# Editing a 71-residue minibinder against a PadR N-terminal domain protein

Target (PadR N-terminal domain-containing protein, Gammaproteobacteria): MDVKTVCLGMLTDGDASGYDMKKNFESSFGHFFPAGYGSIYPALATLARNGLVEFEHVPQDGKPDRKVYSITAKGREELMQGLDNPNPAHKVRSEFLASLWFAHLMPEEQVDTMFRNKLAEIEEFLVLIEEFKTCECPTMPPGAQFVAGFGKHMASSFKQYIEDNRAMLTEADNEDLQSATG

Starting binder: SLSIFERFGPLGYRIAYQLYREFGEEVFEALLDNSEILEDSMKGASSPREFFDNLFKDHDSFFENYYEERQ

Folding the sequences together gives this model.
């Protein structure tokens, strides 16, 4: 599944601009399937060229017209084919965890900074996802509710694990363990 | 020119770096040739996030047209 298929899926919920698409990726969808403007706009151009989406120009005061995209019948067929996979991948590639595997090669201060930065990032996400669940979730399809709940559950568990276990890597006060854990 | 980013100090340089990283050199240079878009997007922005929100909220047609021409 690629950015084009996700864009088609989003357009089934309503017409959208590239900006609207980016906002949707930023909200709750992006924590498991990130996409930047550098991938969204080429995807929309390809979809339009292949007749999978259409667009209309919407005027803006003193600015170039905005393109608002809509999915076509051909686009819906392509989306259904893109979703026709009973074994979709769940991919995890964490530089944070990979770096921590080698924490013994880092200054303790760097590891402590990594934990503080990650906890702040998780807190920002938890605020975002809680706001989404409170304000928008009741009107969303069950699949979106499931994925948002998964995101909250995983982020909360990630935070809890860091809080409970960070001392393993940063606590010089466990005396001789510091030199032995290297 | 890069002078538009210099007027905004460290914020301007952060934005220039993120634009380059997100879109690459060619798109970045095309944006420099369209400095009015950059100036409008900097207006009222106090962070890279606010700049990019303004840029794509009001000027996403630049990117849409750019990528259509490269198809």
């Amino acid at each position: 599944m690629d950015v084009k298929t996700v864009c088609l899926g989003m357009l089934t919920d309503g017409d959208a601009s590239g900006y609207d698409m980016k906002k949707n990726f930023e909200s709750s969808f992006g924590h498991f399937f990130p996409a930047g403007y550098g991938s969204i706009y080429p995807a929309l151009a390809t979809l339009a060229r292949n007749g999978l989406v259409e667009f209309e120009h919407v005027p803006q005061d003193g600015k170039p017209d905005r393109k608002v995209y809509s999915i076509t019948a051909k686009g819906r067929e392509e989306l259904m084919q893109g979703l026709d996979n009973p074994n979709p991948a769940h991919k995890v590639r964490s530089e944070f965890l990979a770096s921590l595997w080698f924490a013994h090669l880092m200054p303790e201060e760097q590891v402590d900074t990594m934990f503080r930065n990650k906890l702040a990032e998780i807190e920002e996400f938890l605020v975002l996802i809680e706001e989404f669940k409170t304000c928008e979730c009741p009107t969303m399809p069950p699949g979106a509710q499931f994925v948002a709940g998964f995101g909250k559950h995983m982020a909360s568990s990630f935070k809890q694990y860091i809080e409970d276990n960070r001392a393993m890597l940063t606590e010089a006060d466990n005396e001789d363990l510091q030199s032995a854990t290297g | 020119s890069l002078s538009i980013f210099e007027r905004f100090g460290p914020l301007g340089y952060r934005i220039a770096y993120q634009l380059y990283r997100e879109f690459g050199e060619e798109v970045f240079e095309a944006l420099l040739d369209n400095s009015e878009i950059l100036e409008d997007s900097m207006k009222g922005a106090s962070s890279p996030r606010e700049f990019f929100d303004n840029l794509f909220k009001d000027h996403d047609s630049f990117f849409e047209n750019y990528y259509e021409e490269r198809q």

The target is a transcription regulator, and the sequence may be one domain of it. The site combines helix residues (Y19, K23, E26, Y37, G38, Y41, P42), strand residues (F55, K67, Y69) and a loop around K63, P64 and D65. It offers exposed tyrosines with lysines around them.

The starting binder meets it mostly with helix 5. There, F56, F63 and Y67 pack on the target's Y41, while D53, D58 and E68 form salt bridges with the target's K23, K63 and K67. From helix 2, F23 packs on the target's Y37 and G38, and E22 hydrogen-bonds to their backbone.

All structures and outcomes here are computed, not measured: a model predicts the changes in binding, and nobody has observed them.

Each variant below is built on the current lead, the best design up to that point.

## 1. E22->Y

This variant swaps E22, on helix 2, for tyrosine. Predicted affinity is essentially unchanged, so the starting design stays the current lead. E22 packs on the target's G36 and hydrogen-bonds to the backbone of Y37 and G38. With tyrosine, the model doesn't settle on a reliable placement, so the new side chain's contacts can't be read. The old contacts alone don't explain why the result is level.

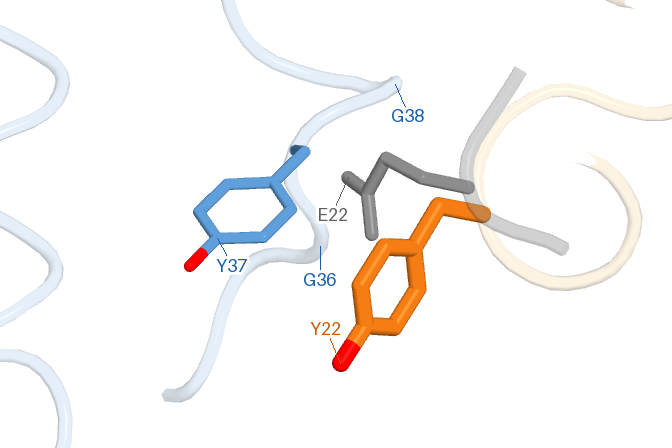
E22->Y near target residues G36, Y37 and G38, with the old side chain in gray, the new one in orange and the target in blue. These views use one predicted model apiece and draw its polar contacts as dashes; some don't hold up in repeat predictions, and the text doesn't count them.

## 2. D53->F, F56->E, F63->L

Three helix 5 edits come together here. Predicted affinity decreases, and the lead is kept. In the lead, D53 bonds with the target's Y19 and K23, F56 packs on Y37 and Y41, and F63 packs on Y41. The variant has no dependable placement. A likely reason is that the set removes a negative charge facing a lysine and puts another among tyrosines, though the three effects can't be separated.

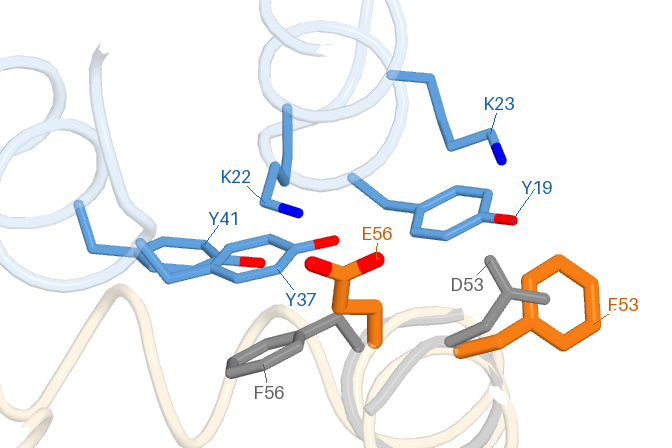
D53->F and F56->E, laid onto the earlier design's pose, near target residues Y19, K22, K23, Y37 and Y41.

## 3. E22->D, D53->Y, K57->R

This variant shortens the acid at E22, replaces the acid at D53 with tyrosine, and trades one positive side chain for another at K57. The combination is computed to be unfavorable, and the lead doesn't change. K57 packs on the target's Y19, next to D53's contacts with Y19 and K23. The variant's own placement is uncertain. Losing D53's charge beside K23 may contribute, but no single edit can be blamed.

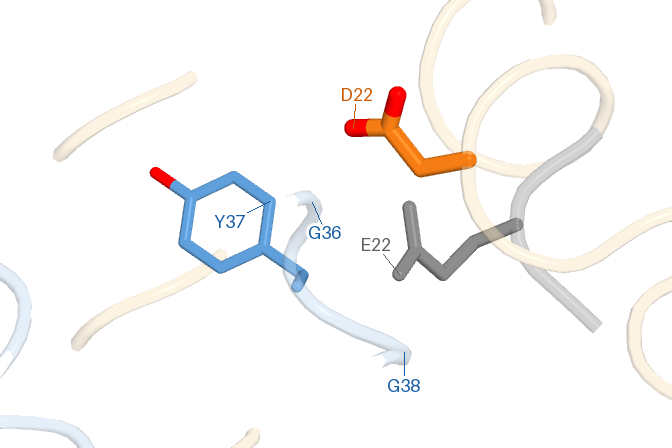
E22->D near target residues G36, Y37 and G38.

## 4. I4->V, E64->D

One edit trims I4 on helix 1, which has no steady target contact; the other shortens the acid at E64 on helix 5. Predicted affinity increases, and this variant becomes the current lead. D64 keeps everything E64 had: packing on the target's Y41 and K67, and a hydrogen bond to Y69. E22 now also packs on G38, while D53 sits near the target's E26, a like charge. These small shifts don't clearly explain the gain, and the two edits aren't separated.

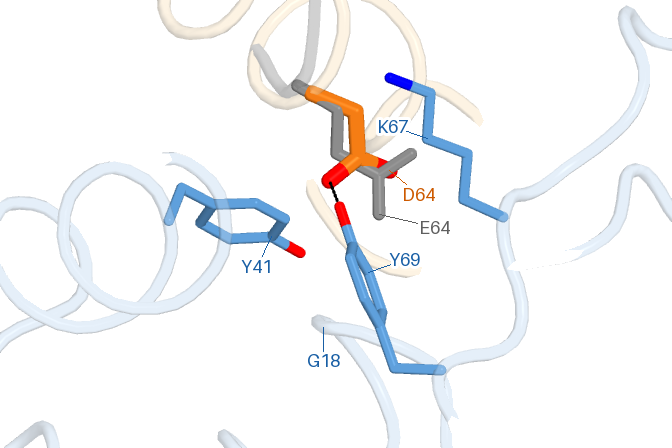
E64->D near target residues G18, Y41, K67 and Y69.

## 5. F52->Y, F56->D, F63->L

All three edits replace phenylalanines on helix 5. Predicted affinity is far lower, so the variant is dropped. F56 packs on the target's Y19, K22, Y37 and Y41, and F63 packs on Y41; F52 makes only slight contact with K22 and Y37. The model finds no reliable placement for the variant. Putting a charge at 56, amid aromatic neighbors, is a plausible cause, but the edits share the result.

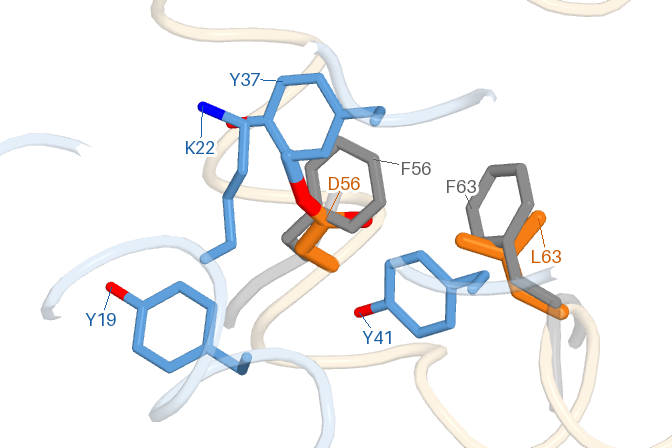
F56->D and F63->L near target residues Y19, K22, Y37 and Y41.

## 6. F23->W, D53->Y, Y67->L

Here F23 on helix 2 becomes a larger aromatic, D53 loses its charge, and Y67 loses its ring. The set is computed to be strongly unfavorable, and the lead stands. F23 packs on the target's Y37 and G38, D53 forms salt bridges with K22 and K23, and Y67 packs on Y41 and P42. The new contacts can't be read with confidence. The lost charge facing two lysines probably matters, though the other edits may matter as much.

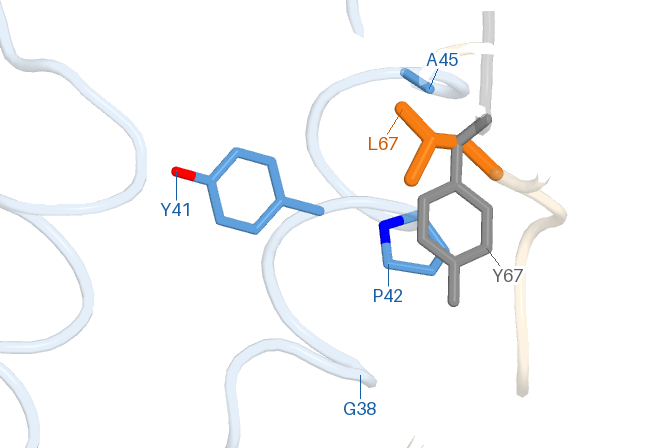
Y67->L near target residues G38, Y41, P42 and A45.

## 7. D33->E, K57->R, H59->Y

D33 on helix 3 has no steady target contact; K57 and H59 are on helix 5. Predicted affinity is higher, and the variant becomes the current lead. R57 still packs on the target's Y19. The clearest change is at 59: histidine has only slight contact with the target's K63, whereas tyrosine hydrogen-bonds to K63 and packs on K63 and P64. The larger aromatic side chain probably helps, but the gain belongs to the set. Elsewhere, the backbone of D58 now hydrogen-bonds to the target's Q60, and N65 to K67.

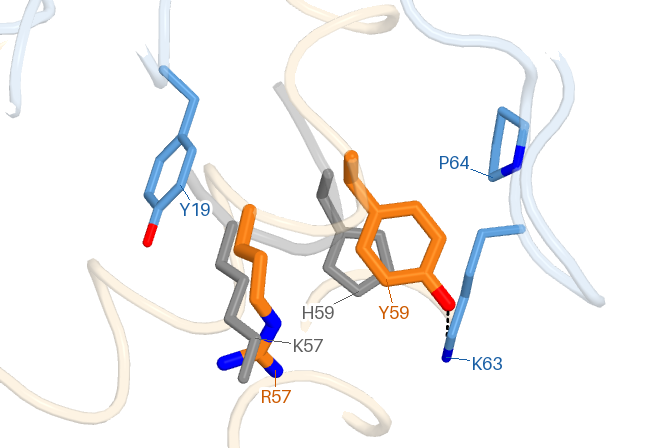
K57->R and H59->Y near target residues Y19, K63 and P64.

## 8. R57->N, D60->I, F63->H

These helix 5 edits shorten R57, make D60 greasy and make F63 more polar. Predicted affinity decreases sharply, and the lead is retained. D60 hydrogen-bonds to the backbone of the target's Y19 and to Y41, while R57 packs on Y19 and F63 on Y41. The variant has no trustworthy placement. Isoleucine can't replace an acid's side-chain hydrogen bonds, which may explain part of the drop.

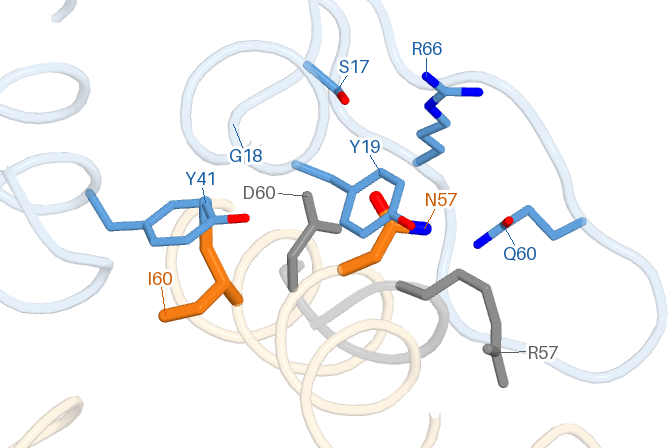
R57->N and D60->I near target residues S17, G18, Y19, Y41, Q60 and R66.

## 9. R49->K

A single edit exchanges one positive side chain for another at the start of helix 5. Predicted affinity barely moves, so the lead remains. R49 has no steady target contact; K49 lies near the target's K23, a like charge. Meanwhile the binder's Q71 gains hydrogen bonds to the backbone of P42 and to T46. These opposing changes may roughly cancel out.

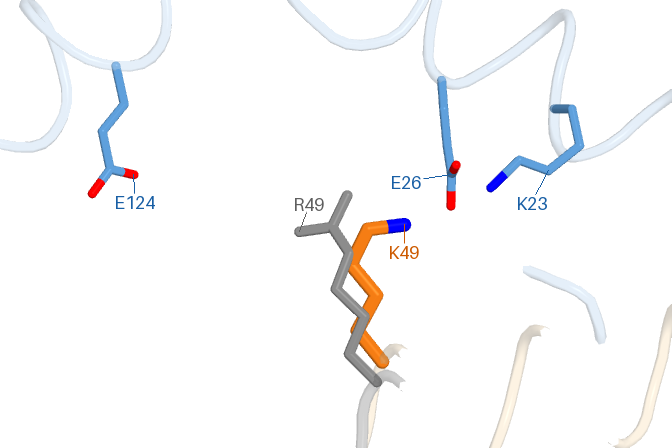
R49->K near target residues K23, E26 and E124.

## 10. N65->D

This edit stands alone, turning a neutral helix 5 side chain into an acid. It is computed to be favorable, and the variant becomes the current lead. N65 hydrogen-bonds to the target's K67; D65 forms a salt bridge with the same lysine. The likely reason is simple: a negative charge suits a positive partner better than a neutral amide does.

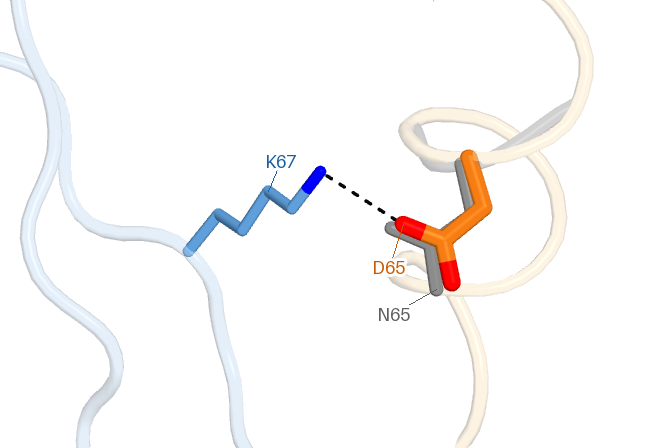
N65->D near target residue K67.

## 11. Y20->K, P48->I, F52->Y

Y20 is on helix 2, while P48 and F52 are on helix 5. Predicted affinity increases again, and this variant takes over as the current lead. Neither 20 nor 48 has a steady target contact before or after. Position 52 packs on the target's Y37 either way, so tyrosine preserves the aromatic contact there. The contacts don't show where the gain comes from. F52->Y also appeared in variant 5, so its company evidently matters.

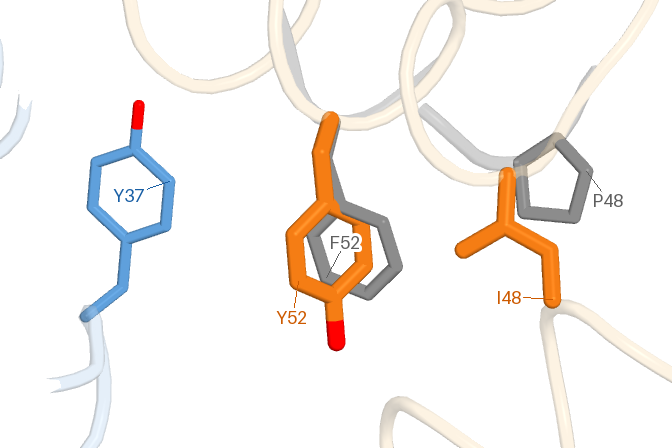
P48->I and F52->Y near target residue Y37.

## 12. M42->F

This lone edit puts an aromatic ring at M42 on helix 4. It makes no real difference to predicted affinity, and the lead stays in place. Neither side chain has a steady contact with the target, which fits the flat result: extra bulk here has nothing on the target to meet.

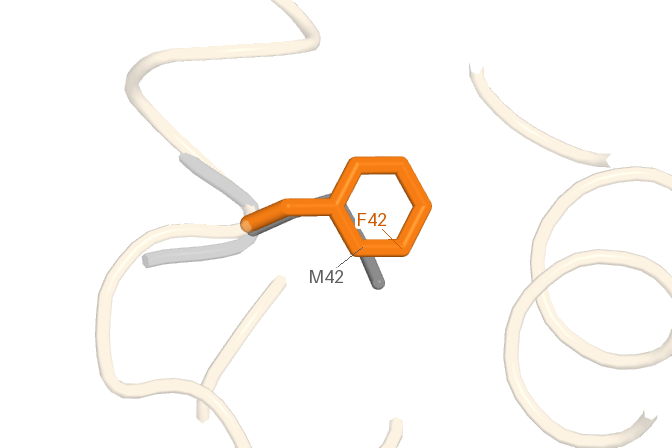
M42->F, with no target residue close enough to be drawn.

## 13. A45->P, D58->E

A45 lies in a loop and has no steady target contact, while D58 is on helix 5. Predicted affinity is lower, so the edits aren't carried forward. E58 keeps both of D58's interactions: packing on the target's K63, and a hydrogen bond from its own backbone to Q60. P45 touches nothing steadily. The contacts therefore leave the loss unexplained, and either edit could be responsible.

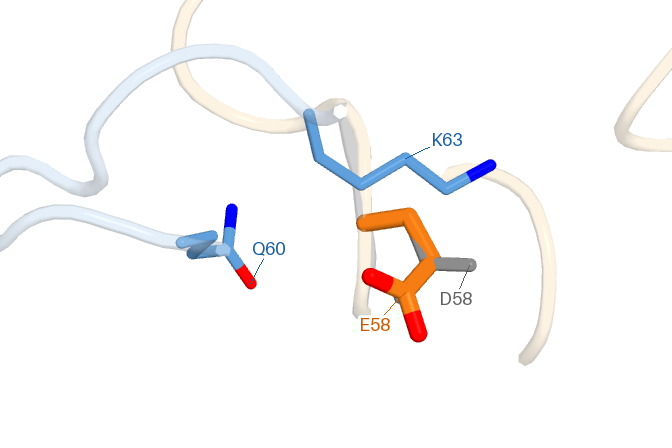
D58->E near target residues Q60 and K63.

## 14. D60->K, F63->Y, D65->E

On helix 5, D60 changes from negative to positive, F63 gains a hydroxyl, and D65 becomes a longer acid. The predicted loss of affinity is large, and the lead holds. D60 hydrogen-bonds to the target's Y19 backbone and to Y41, F63 packs on Y41, and D65 has its salt bridge with K67. No reliable placement emerges for the variant. Reversing the charge at 60 is the most drastic change and a reasonable suspect, but not an isolated one.

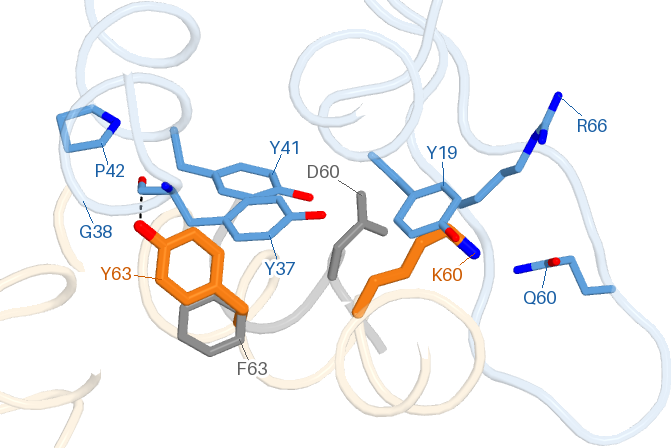
D60->K and F63->Y near target residues Y19, Y37, G38, Y41, P42, Q60 and R66.

## 15. E22->N, Y67->H, E68->I

E22 on helix 2 loses its charge, as does E68 on helix 5, and Y67 becomes a smaller, more polar ring. Together they are computed to be very unfavorable, and the lead is unchanged. E22 hydrogen-bonds to the backbone of the target's Y37 and G38, Y67 packs on Y41 and P42, and E68 packs on F55 and pairs with K67. The variant's contacts are unresolved. Isoleucine can't form that salt bridge, which probably accounts for some of the loss.

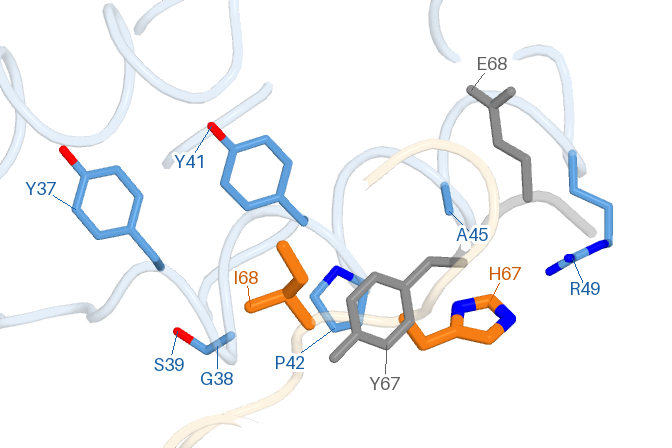
Y67->H and E68->I, laid onto the earlier design's pose, near target residues Y37, G38, S39, Y41, P42, A45 and R49.

## 16. F23->G, D60->M, D64->W

This variant strips the side chain from F23 and replaces two helix 5 acids with large, uncharged residues. Predicted affinity falls by a wide margin, so the lead stays. The binder also sits differently on the target. G23 has no steady contact, where F23 packs on Y37 and G38. M60 packs on P64, and W64 on K63 and P64, so the hydrogen bonds D60 and D64 make to Y19, Y41 and Y69 are gone. The new packing probably doesn't repay those losses.

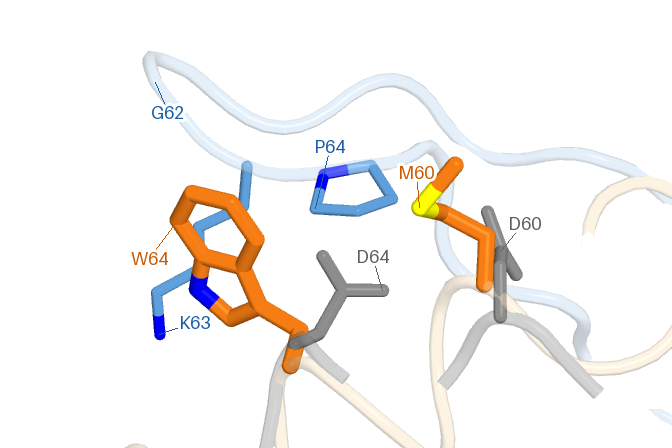
D60->M and D64->W near target residues G62, K63 and P64, with the old binder laid onto the new pose.

## 17. S61->D

The edit adds a negative charge at S61 on helix 5. Predicted affinity decreases, and the current lead survives. S61 hydrogen-bonds to the backbone of the target's D65. D61 packs on P64 instead, and the binder's D60 loses its hydrogen bond to the backbone of Y19. An extra acid close to the target's own D65 is probably unwelcome.

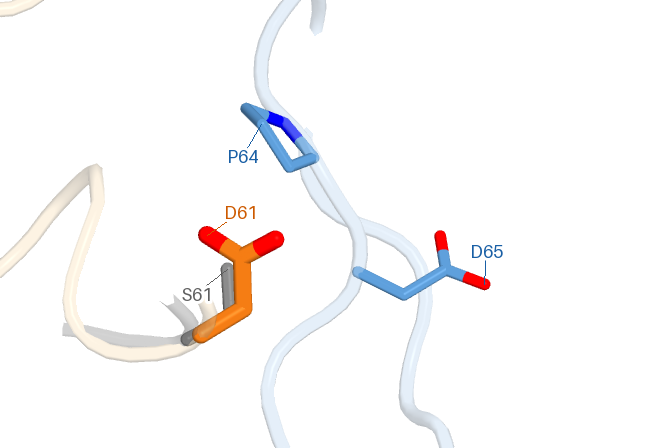
S61->D near target residues P64 and D65.

## The final design

The best design overall is variant 11, which also carries the edits kept from variants 4, 7 and 10. Its predicted affinity is far higher than the starting binder's, and the model is confident of its interface.

Final binder: SLSVFERFGPLGYRIAYQLKREFGEEVFEALLENSEILEDSMKGASSIREFYDNLFRDYDSFFDDYYEERQ

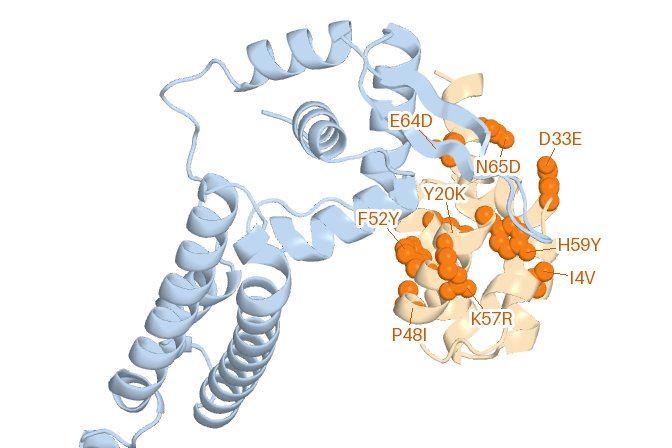
The whole final complex, with the target in pale blue, the binder in pale orange and the side chains that differ from the start as orange spheres.

## What this target wants from a binder

The predictions favor a helix 5 that sets aromatic side chains against the target's tyrosines and acids against its lysines. F56, F63 and Y67 cover Y41, helped by F23 and Y52 on Y37. Every variant that changed F56, F63, Y67 or F23 lost predicted affinity, though always alongside other edits. Keeping those rings, and keeping charge away from 56, is therefore the cautious choice.

For the acids, the clearest lesson is D65 facing the target's K67, because that edit was tested alone. D53 near K23 and E68 near K67 follow the same logic, but their replacements were only tried in groups. D60 is best left as an acid that bonds with Y19 and Y41; all three replacements fell in strongly unfavorable sets. At 64, the shorter acid belongs to a favorable pair, while tryptophan belongs to a poor set.

More negative charge isn't always better: S61, tested alone, is predicted to work best as a small polar residue beside the target's D65. Y59 looks useful against K63 and P64, with its share of the credit unproven. E22 is less clear, since tyrosine alone changed little. Positions 42 and 49 tolerated their single edits without gain, so they look like poor places to seek affinity.